# Designing a minibinder against UPF0102 protein PvtlMGM1_1493

A binder at this site has to cover a hydrophobic patch while accommodating the exposed backbone and charged side chains around it. The target is the UPF0102 protein PvtlMGM1_1493 from Bacteroidales, and the binder is a helical minibinder of 91 residues. Nothing here is measured: all structures and outcomes are computed predictions.

Target sequence: MAEHNDFGQWGERVAADFLEQKGYGIMRRNWRFGHRDIDIIAVDRDTLVIAEVKTRAGNTLTEPETAVDSRKMRSLAMAANAFVKKHGIDAPIRFDIIAVTGASGGEYSINHIKDAFTPLPY

Starting design: SLKEEFEKASQEVLKIAKQMSSLVFEVVDEGALTQKLLKVFKKLSKAVQKLRELVDIGSEAVQKEAEETFEKTKEIQKEIKKKADALLAAQ

The predicted pose of the binder on its target:
Amino acid sequence: MAEHNDFGQWGERVAADFLEQKGYGIMRRNWRFGHRDIDIIAVDRDTLVIAEVKTRAGNTLTEPETAVDSRKMRSLAMAANAFVKKHGIDAPIRFDIIAVTGASGGEYSINHIKDAFTPLPY
Amino acid sequence: SLKEEFEKASQEVLKIAKQMSSLVFEVVDEGALTQKLLKVFKKLSKAVQKLRELVDIGSEAVQKEAEETFEKTKEIQKEIKKKADALLAAQ
């Protein structure tokens, strides 16, 4: 239980460091809007990037790393809109997935899926 | 020349990163901080990505020198984030 919570936090740190290395500016991490969370809010040139981090151990037979159900997509969109409204941001928004596979202190890999989904309207 | 473009891009990245560092000392609320960070991060992200494009086509010597610039920028961003988090927590 504690190891599983630490595993997710490790994946988010790795993802944030990865984005910074690519030249993104990290605006927020773990930004909350009600019951909704955004893992990373970043800037890629003129685009505001909402990044969802998926962390998994190697050798698992789990769902594809790009899988994000429609409820999660809508939740991220609502939180993103709240953030831009709160701060008066007028920039295009892009939703990314960053899949971190591996273990803390061991080997890991990152799959950065840019523009992974477009939130559906109603 | 490619070397001149690399030197200009590297200096621009460092200049923008230093401007970001000074922002934290002048800001007292989350809204103002967010707006200033957004403006500077747009500039920084463009400058860093231009520098990376030049590195991709440059010599091994250019790649090694660019690593130093990237590391300095990374350290500045970490310090800015640390100070920004402290400011936001105090709100």
């Amino acid at each position: 239980m504690a190891e599983h919570n630490d595993f997710g936090q490790w994946g988010e740190r790795v993802a944030a460091d990865f984005l910074e290395q690519k030249g993104y500016g990290i605006m927020r991490r773990n930004w909350r809007f009600g019951h909704r969370d955004i893992d990373i809010i970043a800037v890629d040139r003129d685009t505001l990037v909402i990044a969802e981090v998926k962390t998994r151990a190697g050798n698992t037979l789990t769902e594809p790393e790009t899988a994000v159900d429609s409820r999660k997509m809508r939740s991220l969109a609502m939180a993103a809109n709240a953030f831009v409204k709160k701060h008066g941001i007028d920039a295009p928004i892009r939703f990314d997935i960053i899949a971190v596979t591996g273990a803390s202190g061991g080997e890991y890999s990152i799959n950065h899926i840019k523009d992974a989904f477009t939130p559906l309207p109603y | 020349s490619l070397k001149e473009e690399f030197e200009k891009a590297s200096q621009e990245v460092l200049k923008i990163a230093k401007q970001m560092s000074s922002l934290v000392f002048e800001v007292v609320d989350e809204g103002a901080l967010t707006q200033k960070l957004l403006k500077v991060f747009k500039k920084l992200s463009k400058a860093v990505q231009k520098l990376r494009e030049l590195v991709d086509i440059g010599s091994e010597a250019v790649q090694k020198e660019a690593e130093e610039t990237f590391e300095k920028t990374k350290e500045i961003q970490k310090e800015i984030k640390k100070k920004a988090d402290a400011l936001l927590a105090a709100q």

Binder helix 2 lays Leu38 and Phe41 on the patch formed by target Met27, Val43 and Ile89, with polar contacts on either side. Helix 3 passes near target Arg28 and Arg29. Each variant is made from, and compared with, the template, meaning the best design so far.

1. Glu30→Arg/Gln35→Ser/Gln49→Ile is judged far worse than the template in predicted binding, and is dropped. In the template, Glu30 forms salt bridges with target Arg28 and Lys86, Gln35 hydrogen-bonds to the backbone of target His87, and Gln49 bonds to target Asp44 and Arg45. The variant cannot be placed reliably. Charge repulsion and lost hydrogen bonds are both plausible causes.

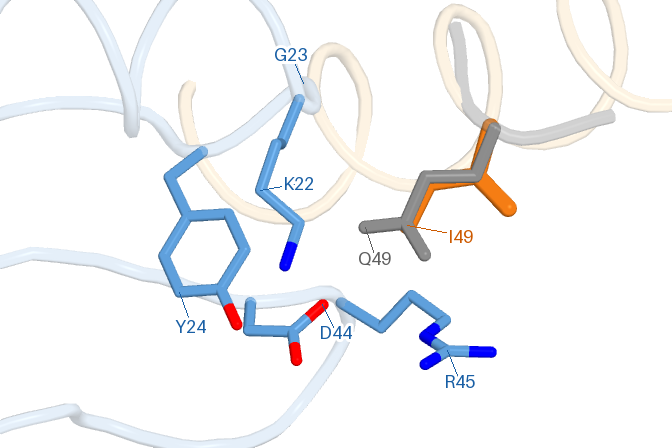
Gln49→Ile near target Gly23, Asp44 and Arg45, with the old side chain gray, the new one orange and target residues blue. In every panel, a dashed line is a polar contact in that particular model; the text follows the consensus of the predictions, so the two can differ.

2. Computed against the template, Lys42→Asp/Lys46→His is strongly negative for binding, and is not kept. Both lysines lie against the target loop carrying Arg45 and Asp46, with Lys46 pairing with the aspartate. No dependable complex emerges, perhaps because the mutations remove that salt bridge and bring an acid near the same aspartate.

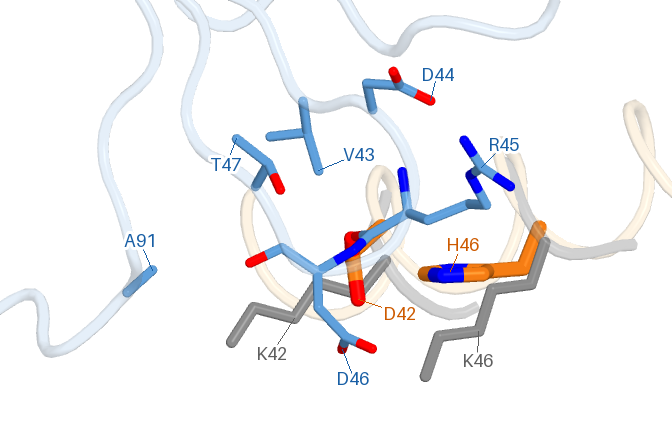
Lys42→Asp/Lys46→His overlaid on the template's pose, beside target Arg45 and Asp46.

3. If we introduce Phe41→Lys/Arg52→Gln, we see much looser predicted binding, so the template stands. Phe41 covers target Gly25, Ile26, Met27 and Val43, while Arg52 bonds to the backbone of target Gln21. The variant's position is uncertain, but burying a charged lysine on those nonpolar strand residues is probably costly.

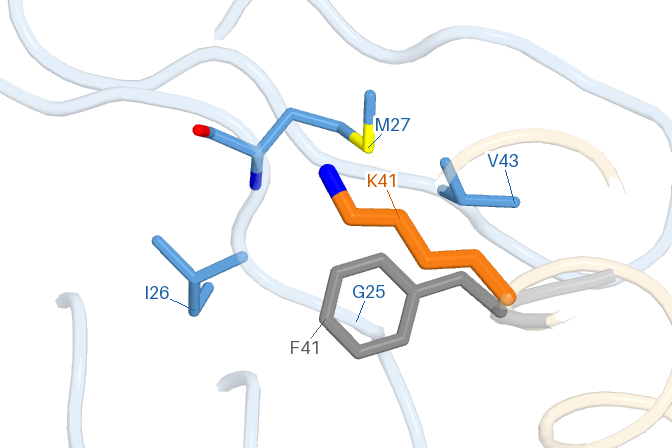
Phe41→Lys overlaid on the template's pose, with target Gly25, Ile26, Met27 and Val43.

4. The predicted outcome of Phe41→Pro/Ser45→Asn for engagement of the target is a large loss, and neither mutation is kept. Ser45 normally hydrogen-bonds to the backbone of target Gly23 and Arg45. With no trustworthy complex to inspect, we can only infer that proline disturbs helix 2 and sacrifices the ring's packing, or that asparagine fits the serine's space poorly.

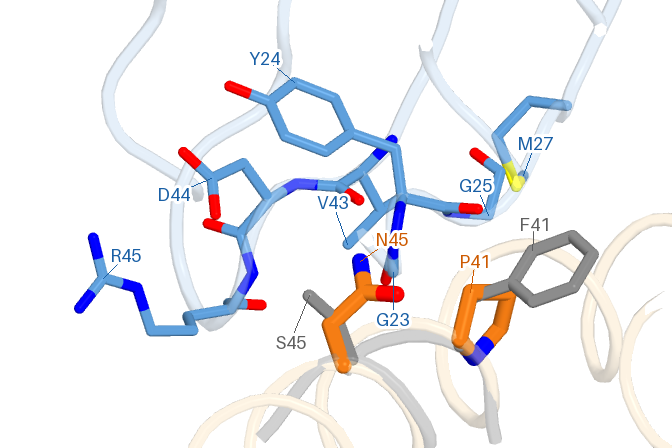
Phe41→Pro/Ser45→Asn superimposed on the template's pose, near target Gly23, Met27, Val43 and Arg45.

5. For Ser45→Ile/Val48→Thr, the modelled interface binds far worse, and the variant is discarded. Ser45 and Val48 both meet the target loop at Gly23, and the variant finds no well-defined placement. Isoleucine is bulkier than serine and lacks its hydroxyl, which may explain this, though the more polar Thr48 could contribute.

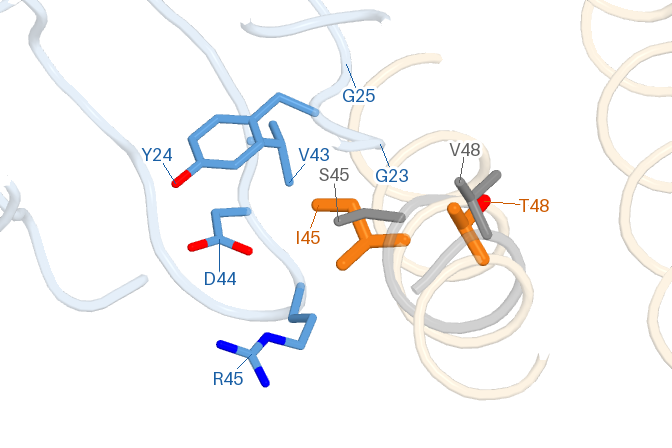
Ser45→Ile/Val48→Thr superimposed on the template's pose, near target Gly23 and Arg45.

6. Phe41→Leu/Lys81→Glu is judged better in predicted binding and becomes the template. Leu41 retains contact with target Gly25, Met27 and Val43. On helix 3, Glu81 replaces a positive charge close to target Arg29, though it only grazes that residue. Binder Lys42 now reaches target Val43, and binder Gln77 bonds to the backbone of target Ile26. Relief of repulsion and a better fit are both possible reasons.

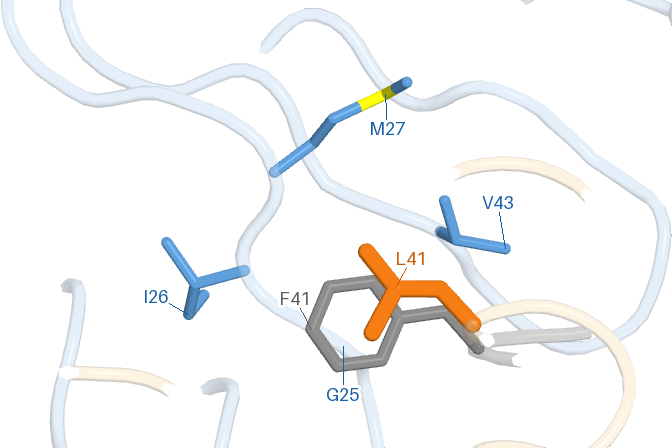
Phe41→Leu beside target Gly25, Ile26, Met27 and Val43.

7. Computed against the template, Leu41→Ile/Arg52→Phe is negative for binding, and is dropped. Ile41 touches the same target residues as leucine. Phe52 lies along target Gln21, Lys22 and Gly23 but gives up the backbone hydrogen bond, and binder Phe70 gains contact with target Glu20. The lost bond or isoleucine's branched shape may outweigh the added packing.

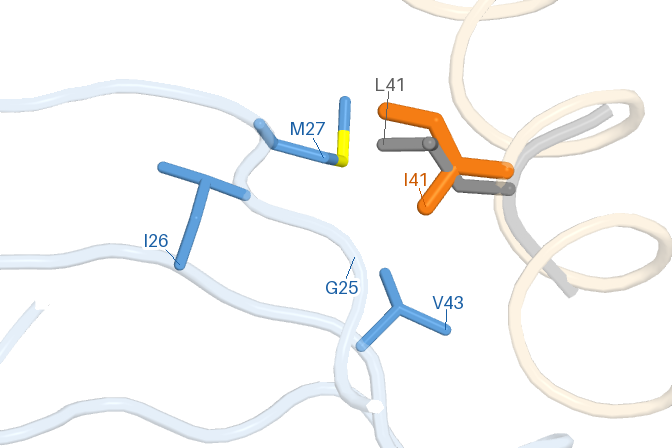
Leu41→Ile beside target Gly25, Met27 and Val43.

8. If we introduce Thr34→Trp/Arg52→Met, predicted binding holds about steady, and the template stays. Trp34 adds target Met27 and Arg28 to its neighbours, and Met52 spreads over target Gln21 to Gly23. Both positions lose hydrogen bonds, however, and binder Glu30 loses its links to target Arg28 and His87. Extra packing seems to offset lost polar contacts.

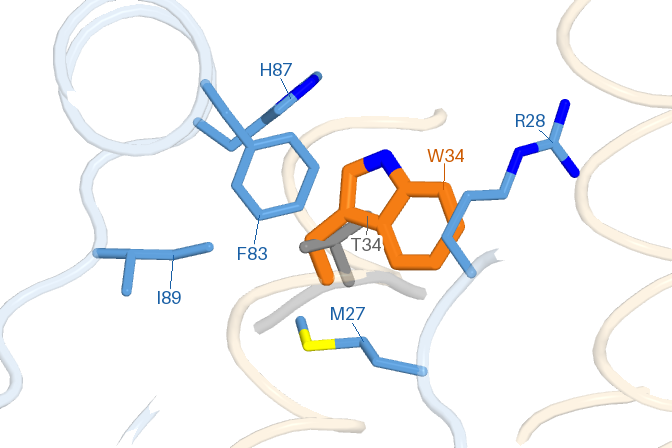
Thr34→Trp among target Met27, Arg28, Phe83 and His87.

9. The predicted outcome of Gln35→Thr/Leu38→Trp/Leu41→Ser is essentially no change, so it is not carried forward. Leu38 touches target Met27 and Ile89, whereas Trp38 also reaches target Val43, Leu48 and Ala91. Meanwhile Ser41 keeps only target Val43, and Thr35 loses the backbone bond to target His87. The larger ring may compensate for those losses.

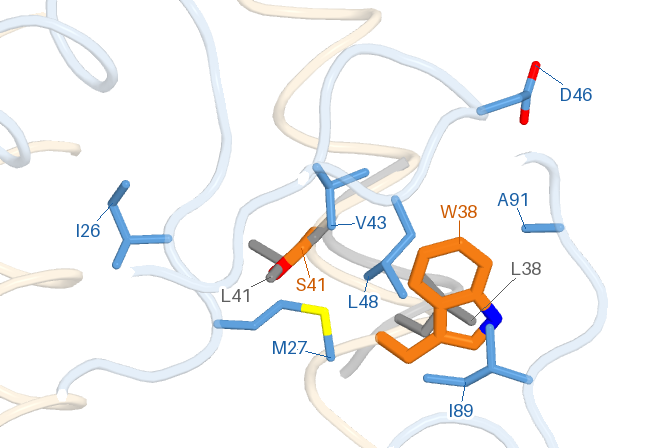
Leu38→Trp/Leu41→Ser with target Met27, Val43, Leu48, Ile89 and Ala91.

10. For Gln35→His/Leu38→Tyr, the modelled interface binds much as before, leaving the template in place. His35 preserves the backbone bond to target His87. Tyr38 keeps leucine's partners, adds target Ala91 and bonds to the backbone of target Asp90. The contacts do not explain why these additions bring no gain.

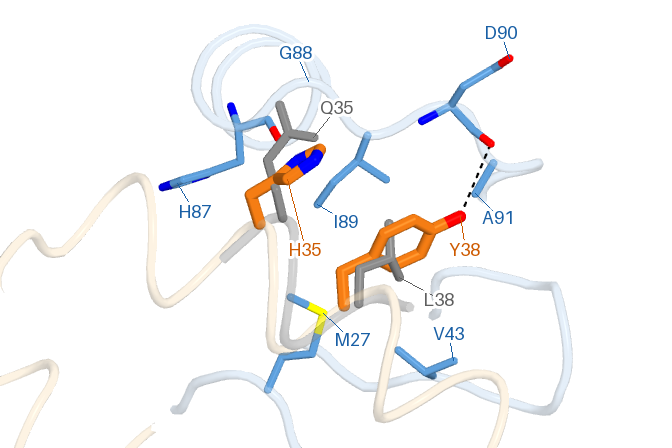
Gln35→His/Leu38→Tyr near target Met27, His87, Asp90 and Ala91.

11. Leu41→Phe/Ser45→Asn/Gln77→Glu is judged far worse in predicted binding, and is set aside. In this template, Ser45 bonds to the backbone of target Gly23, Val43 and Arg45, and Gln77 to that of target Ile26. The variant has no reliable docking position. Since the starting design accommodates Phe41, suspicion falls more on Asn45 or Glu77.

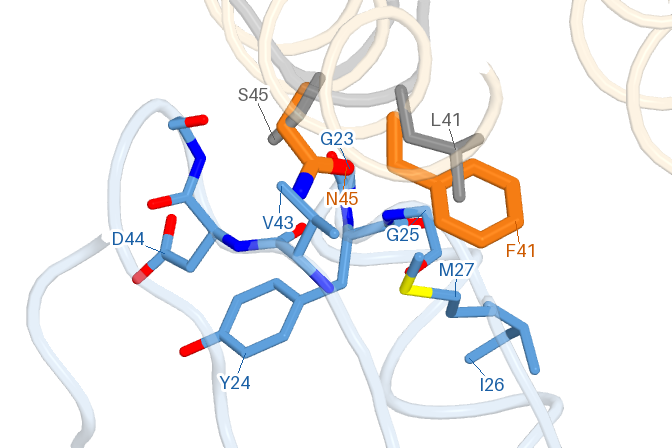
Leu41→Phe/Ser45→Asn overlaid on the template's pose, with target Gly23, Met27, Val43 and Arg45.

12. Computed against the template, Leu41→Gln/Glu81→His is roughly flat for binding, and is not adopted. Gln41 still touches target Gly25 and Met27, and both new side chains bond to the backbone of target Ile26. Binder Gln77 loses its bond there, positions 41 and 42 lose target Val43, and Glu30 loses its bond to target His87. The exchange appears about even.

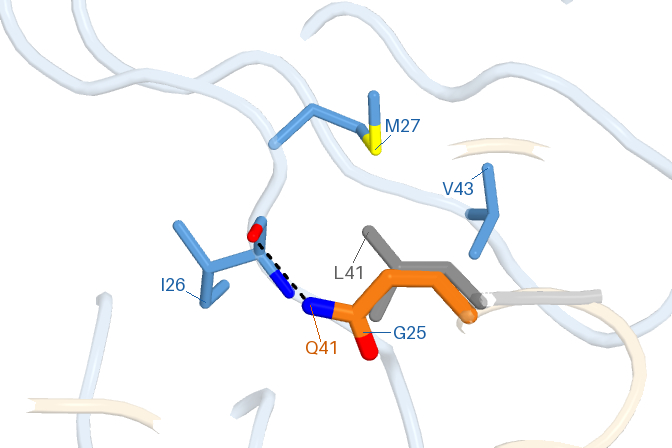
Leu41→Gln beside target Gly25, Ile26 and Met27.

13. If we introduce Leu38→Phe/Arg52→Gln/Lys74→Leu, we see tighter predicted binding, and this becomes the template. Phe38 extends beyond leucine's contacts to target Val43, Leu48 and Ala91, while Gln52 keeps the backbone bond to target Gln21. Leu74 rests against target Glu20, and binder Lys78 gains salt bridges with target Asp17 and Glu20, although Gln77 loses its backbone bond. Fuller hydrophobic coverage and the new charge pairs may both help.

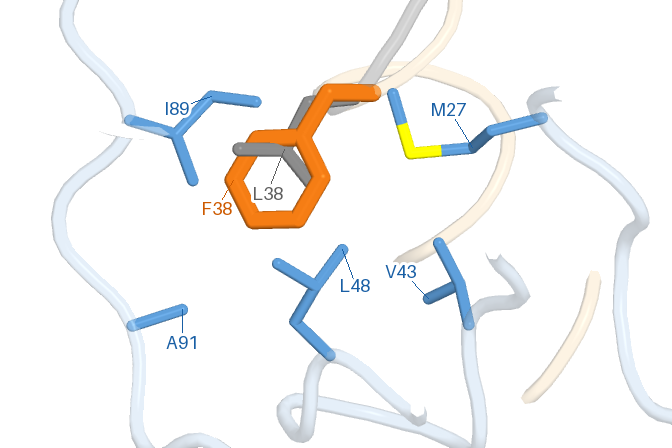
Leu38→Phe among target Met27, Val43, Leu48, Ile89 and Ala91.

14. The predicted outcome of Thr34→Met/Leu88→Trp is little change, and the template is retained. Met34 trades target Phe83 for target Met27, and Trp88 leans on target Arg28 as leucine does. Binder Asp85 gains a salt bridge with that arginine while Gln35 loses its bond to target His87, so the changes may cancel.

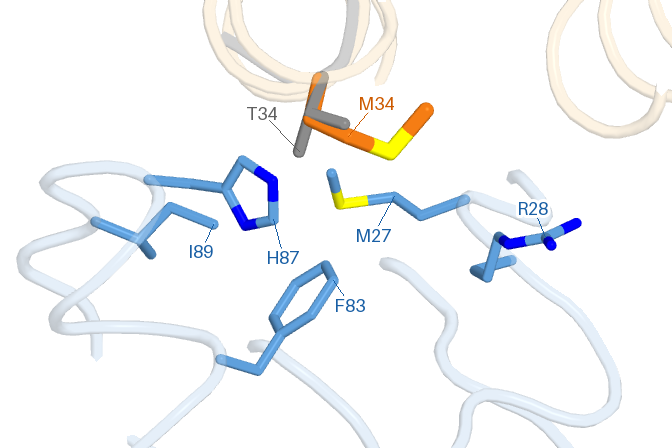
Thr34→Met near target Met27, Phe83 and His87.

15. For Ser45→Trp/Glu81→Met, the modelled interface binds far worse, and the variant is dropped. No convincing arrangement of the complex is found. Tryptophan probably cannot fit where serine bonds to the backbone of target Gly23 and Arg45, though replacing Glu81, which lies against target Ile26, may also matter.

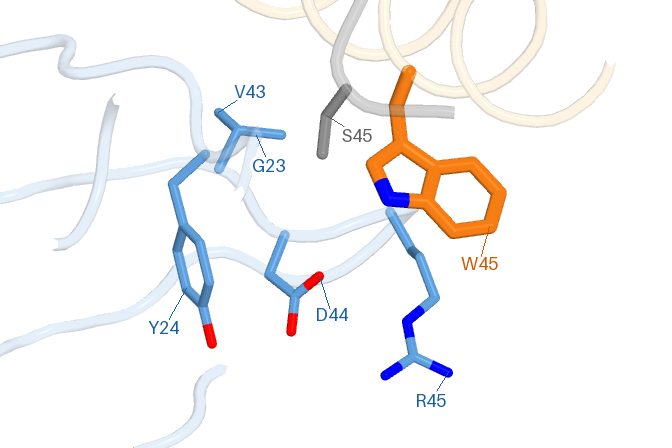
Ser45→Trp beside target Gly23, Val43 and Arg45.

16. Phe38→Tyr/Gln49→Glu is judged far worse in predicted binding, and is not kept. Tyr38 loses target Leu48. Glu49 forms a salt bridge with target Arg45 but gives up hydrogen bonds to target Asp44 and the Gly23 backbone. Glutamate cannot donate such bonds and may repel the aspartate. Tyrosine, tolerated in place of leucine in variant 10, may also fall short of phenylalanine.

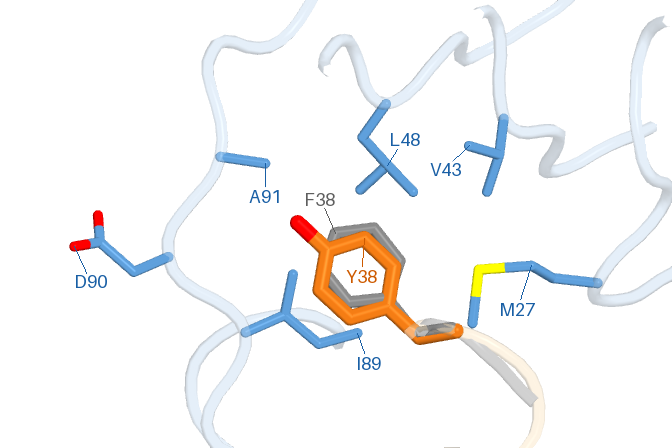
Phe38→Tyr with target Met27, Val43, Leu48 and Ile89.

17. Computed against the template, Ile80→Val/Lys83→Tyr is positive for binding, and both mutations are carried forward. Neither of these helix 3 positions touches the target consistently, before or after, so the contacts offer no explanation. An effect on the binder's own packing is possible.

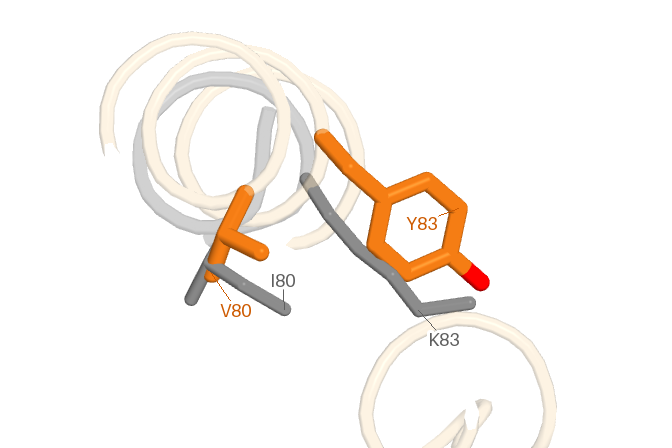
Ile80→Val/Lys83→Tyr, with no target residue near enough to be drawn.

18. If we introduce Phe38→Leu/Glu81→Gln, we see much looser predicted binding, and the template stands. Leu38 no longer reaches target Val43, Leu48 or Ala91, and Gln81 only brushes target Ile26 to Arg28. Binder Thr34 loses target Phe83, while Leu37 gains target Met27. Uncovering the hydrophobic patch is a likely cause, but it cannot be separated from the change at 81.

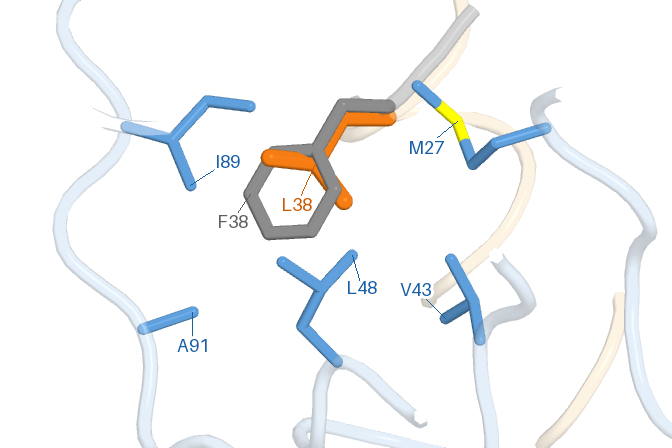
Phe38→Leu among target Met27, Val43, Leu48, Ile89 and Ala91.

19. The predicted outcome of Leu37→Gln/Glu81→Arg for engagement of the target is a loss, so neither is kept. Gln37 turns a marginal contact into hydrogen bonds with target Arg28 and the Met27 backbone. Arg81 pairs with target Asp17 and Glu20 but approaches target Arg29. Binder Lys78 loses target Glu20, and Glu30 loses its bond to target His87. Repulsion and competition for the same acids may outweigh the new bonds.

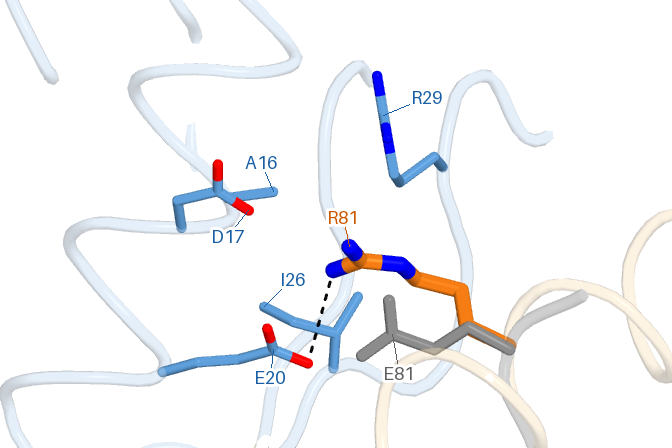
Glu81→Arg near target Asp17, Glu20, Ile26 and Arg29.

The best design overall is variant 17, which carries Leu38→Phe/Phe41→Leu/Arg52→Gln/Lys74→Leu/Ile80→Val/Lys81→Glu/Lys83→Tyr. Its predicted binding is far better than the starting design's, and its interface is modelled with confidence.

Final design: SLKEEFEKASQEVLKIAKQMSSLVFEVVDEGALTQKLFKVLKKLSKAVQKLQELVDIGSEAVQKEAEETFEKTLEIQKEVEKYADALLAAQ

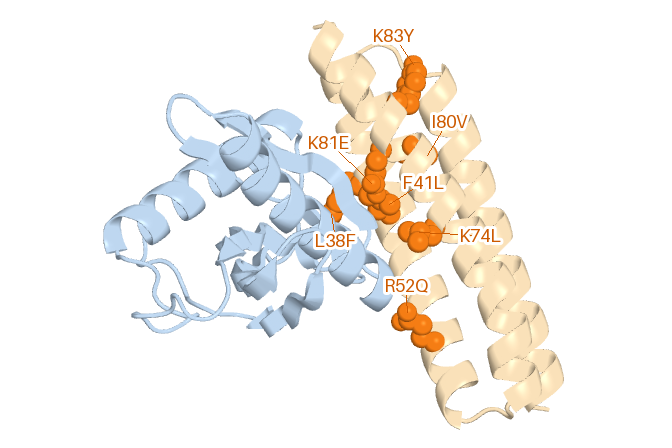
The whole final complex, with the target pale blue, the binder pale orange and side chains that differ from the start as orange spheres.

Every variant combines mutations, so preferences at single positions are inferences. At the centre, the predictions favor phenylalanine at binder position 38, spanning target Met27, Val43, Leu48, Ile89 and Ala91, with leucine beside it at 41. Glutamine or serine at 41 is tolerated in some combinations, whereas variants with isoleucine, and especially lysine or proline, fare worse. Position 45 appears to need a small hydrogen-bonding side chain against the target backbone, since every variant replacing its serine with something larger does far worse.

Around that centre, the predictions favor hydrogen-bond donors at binder positions 49 and 52, together with complementary charges: Glu30 facing target Arg28, Lys46 facing target Asp46, and Lys78 facing target Asp17 and Glu20. On helix 3 they also favor the combinations containing Leu74, Glu81 and the Val80/Tyr83 pair. They argue against a positive charge at binder position 30 or 81, an acid at 42 or 49, and, most consistently, added bulk at 45.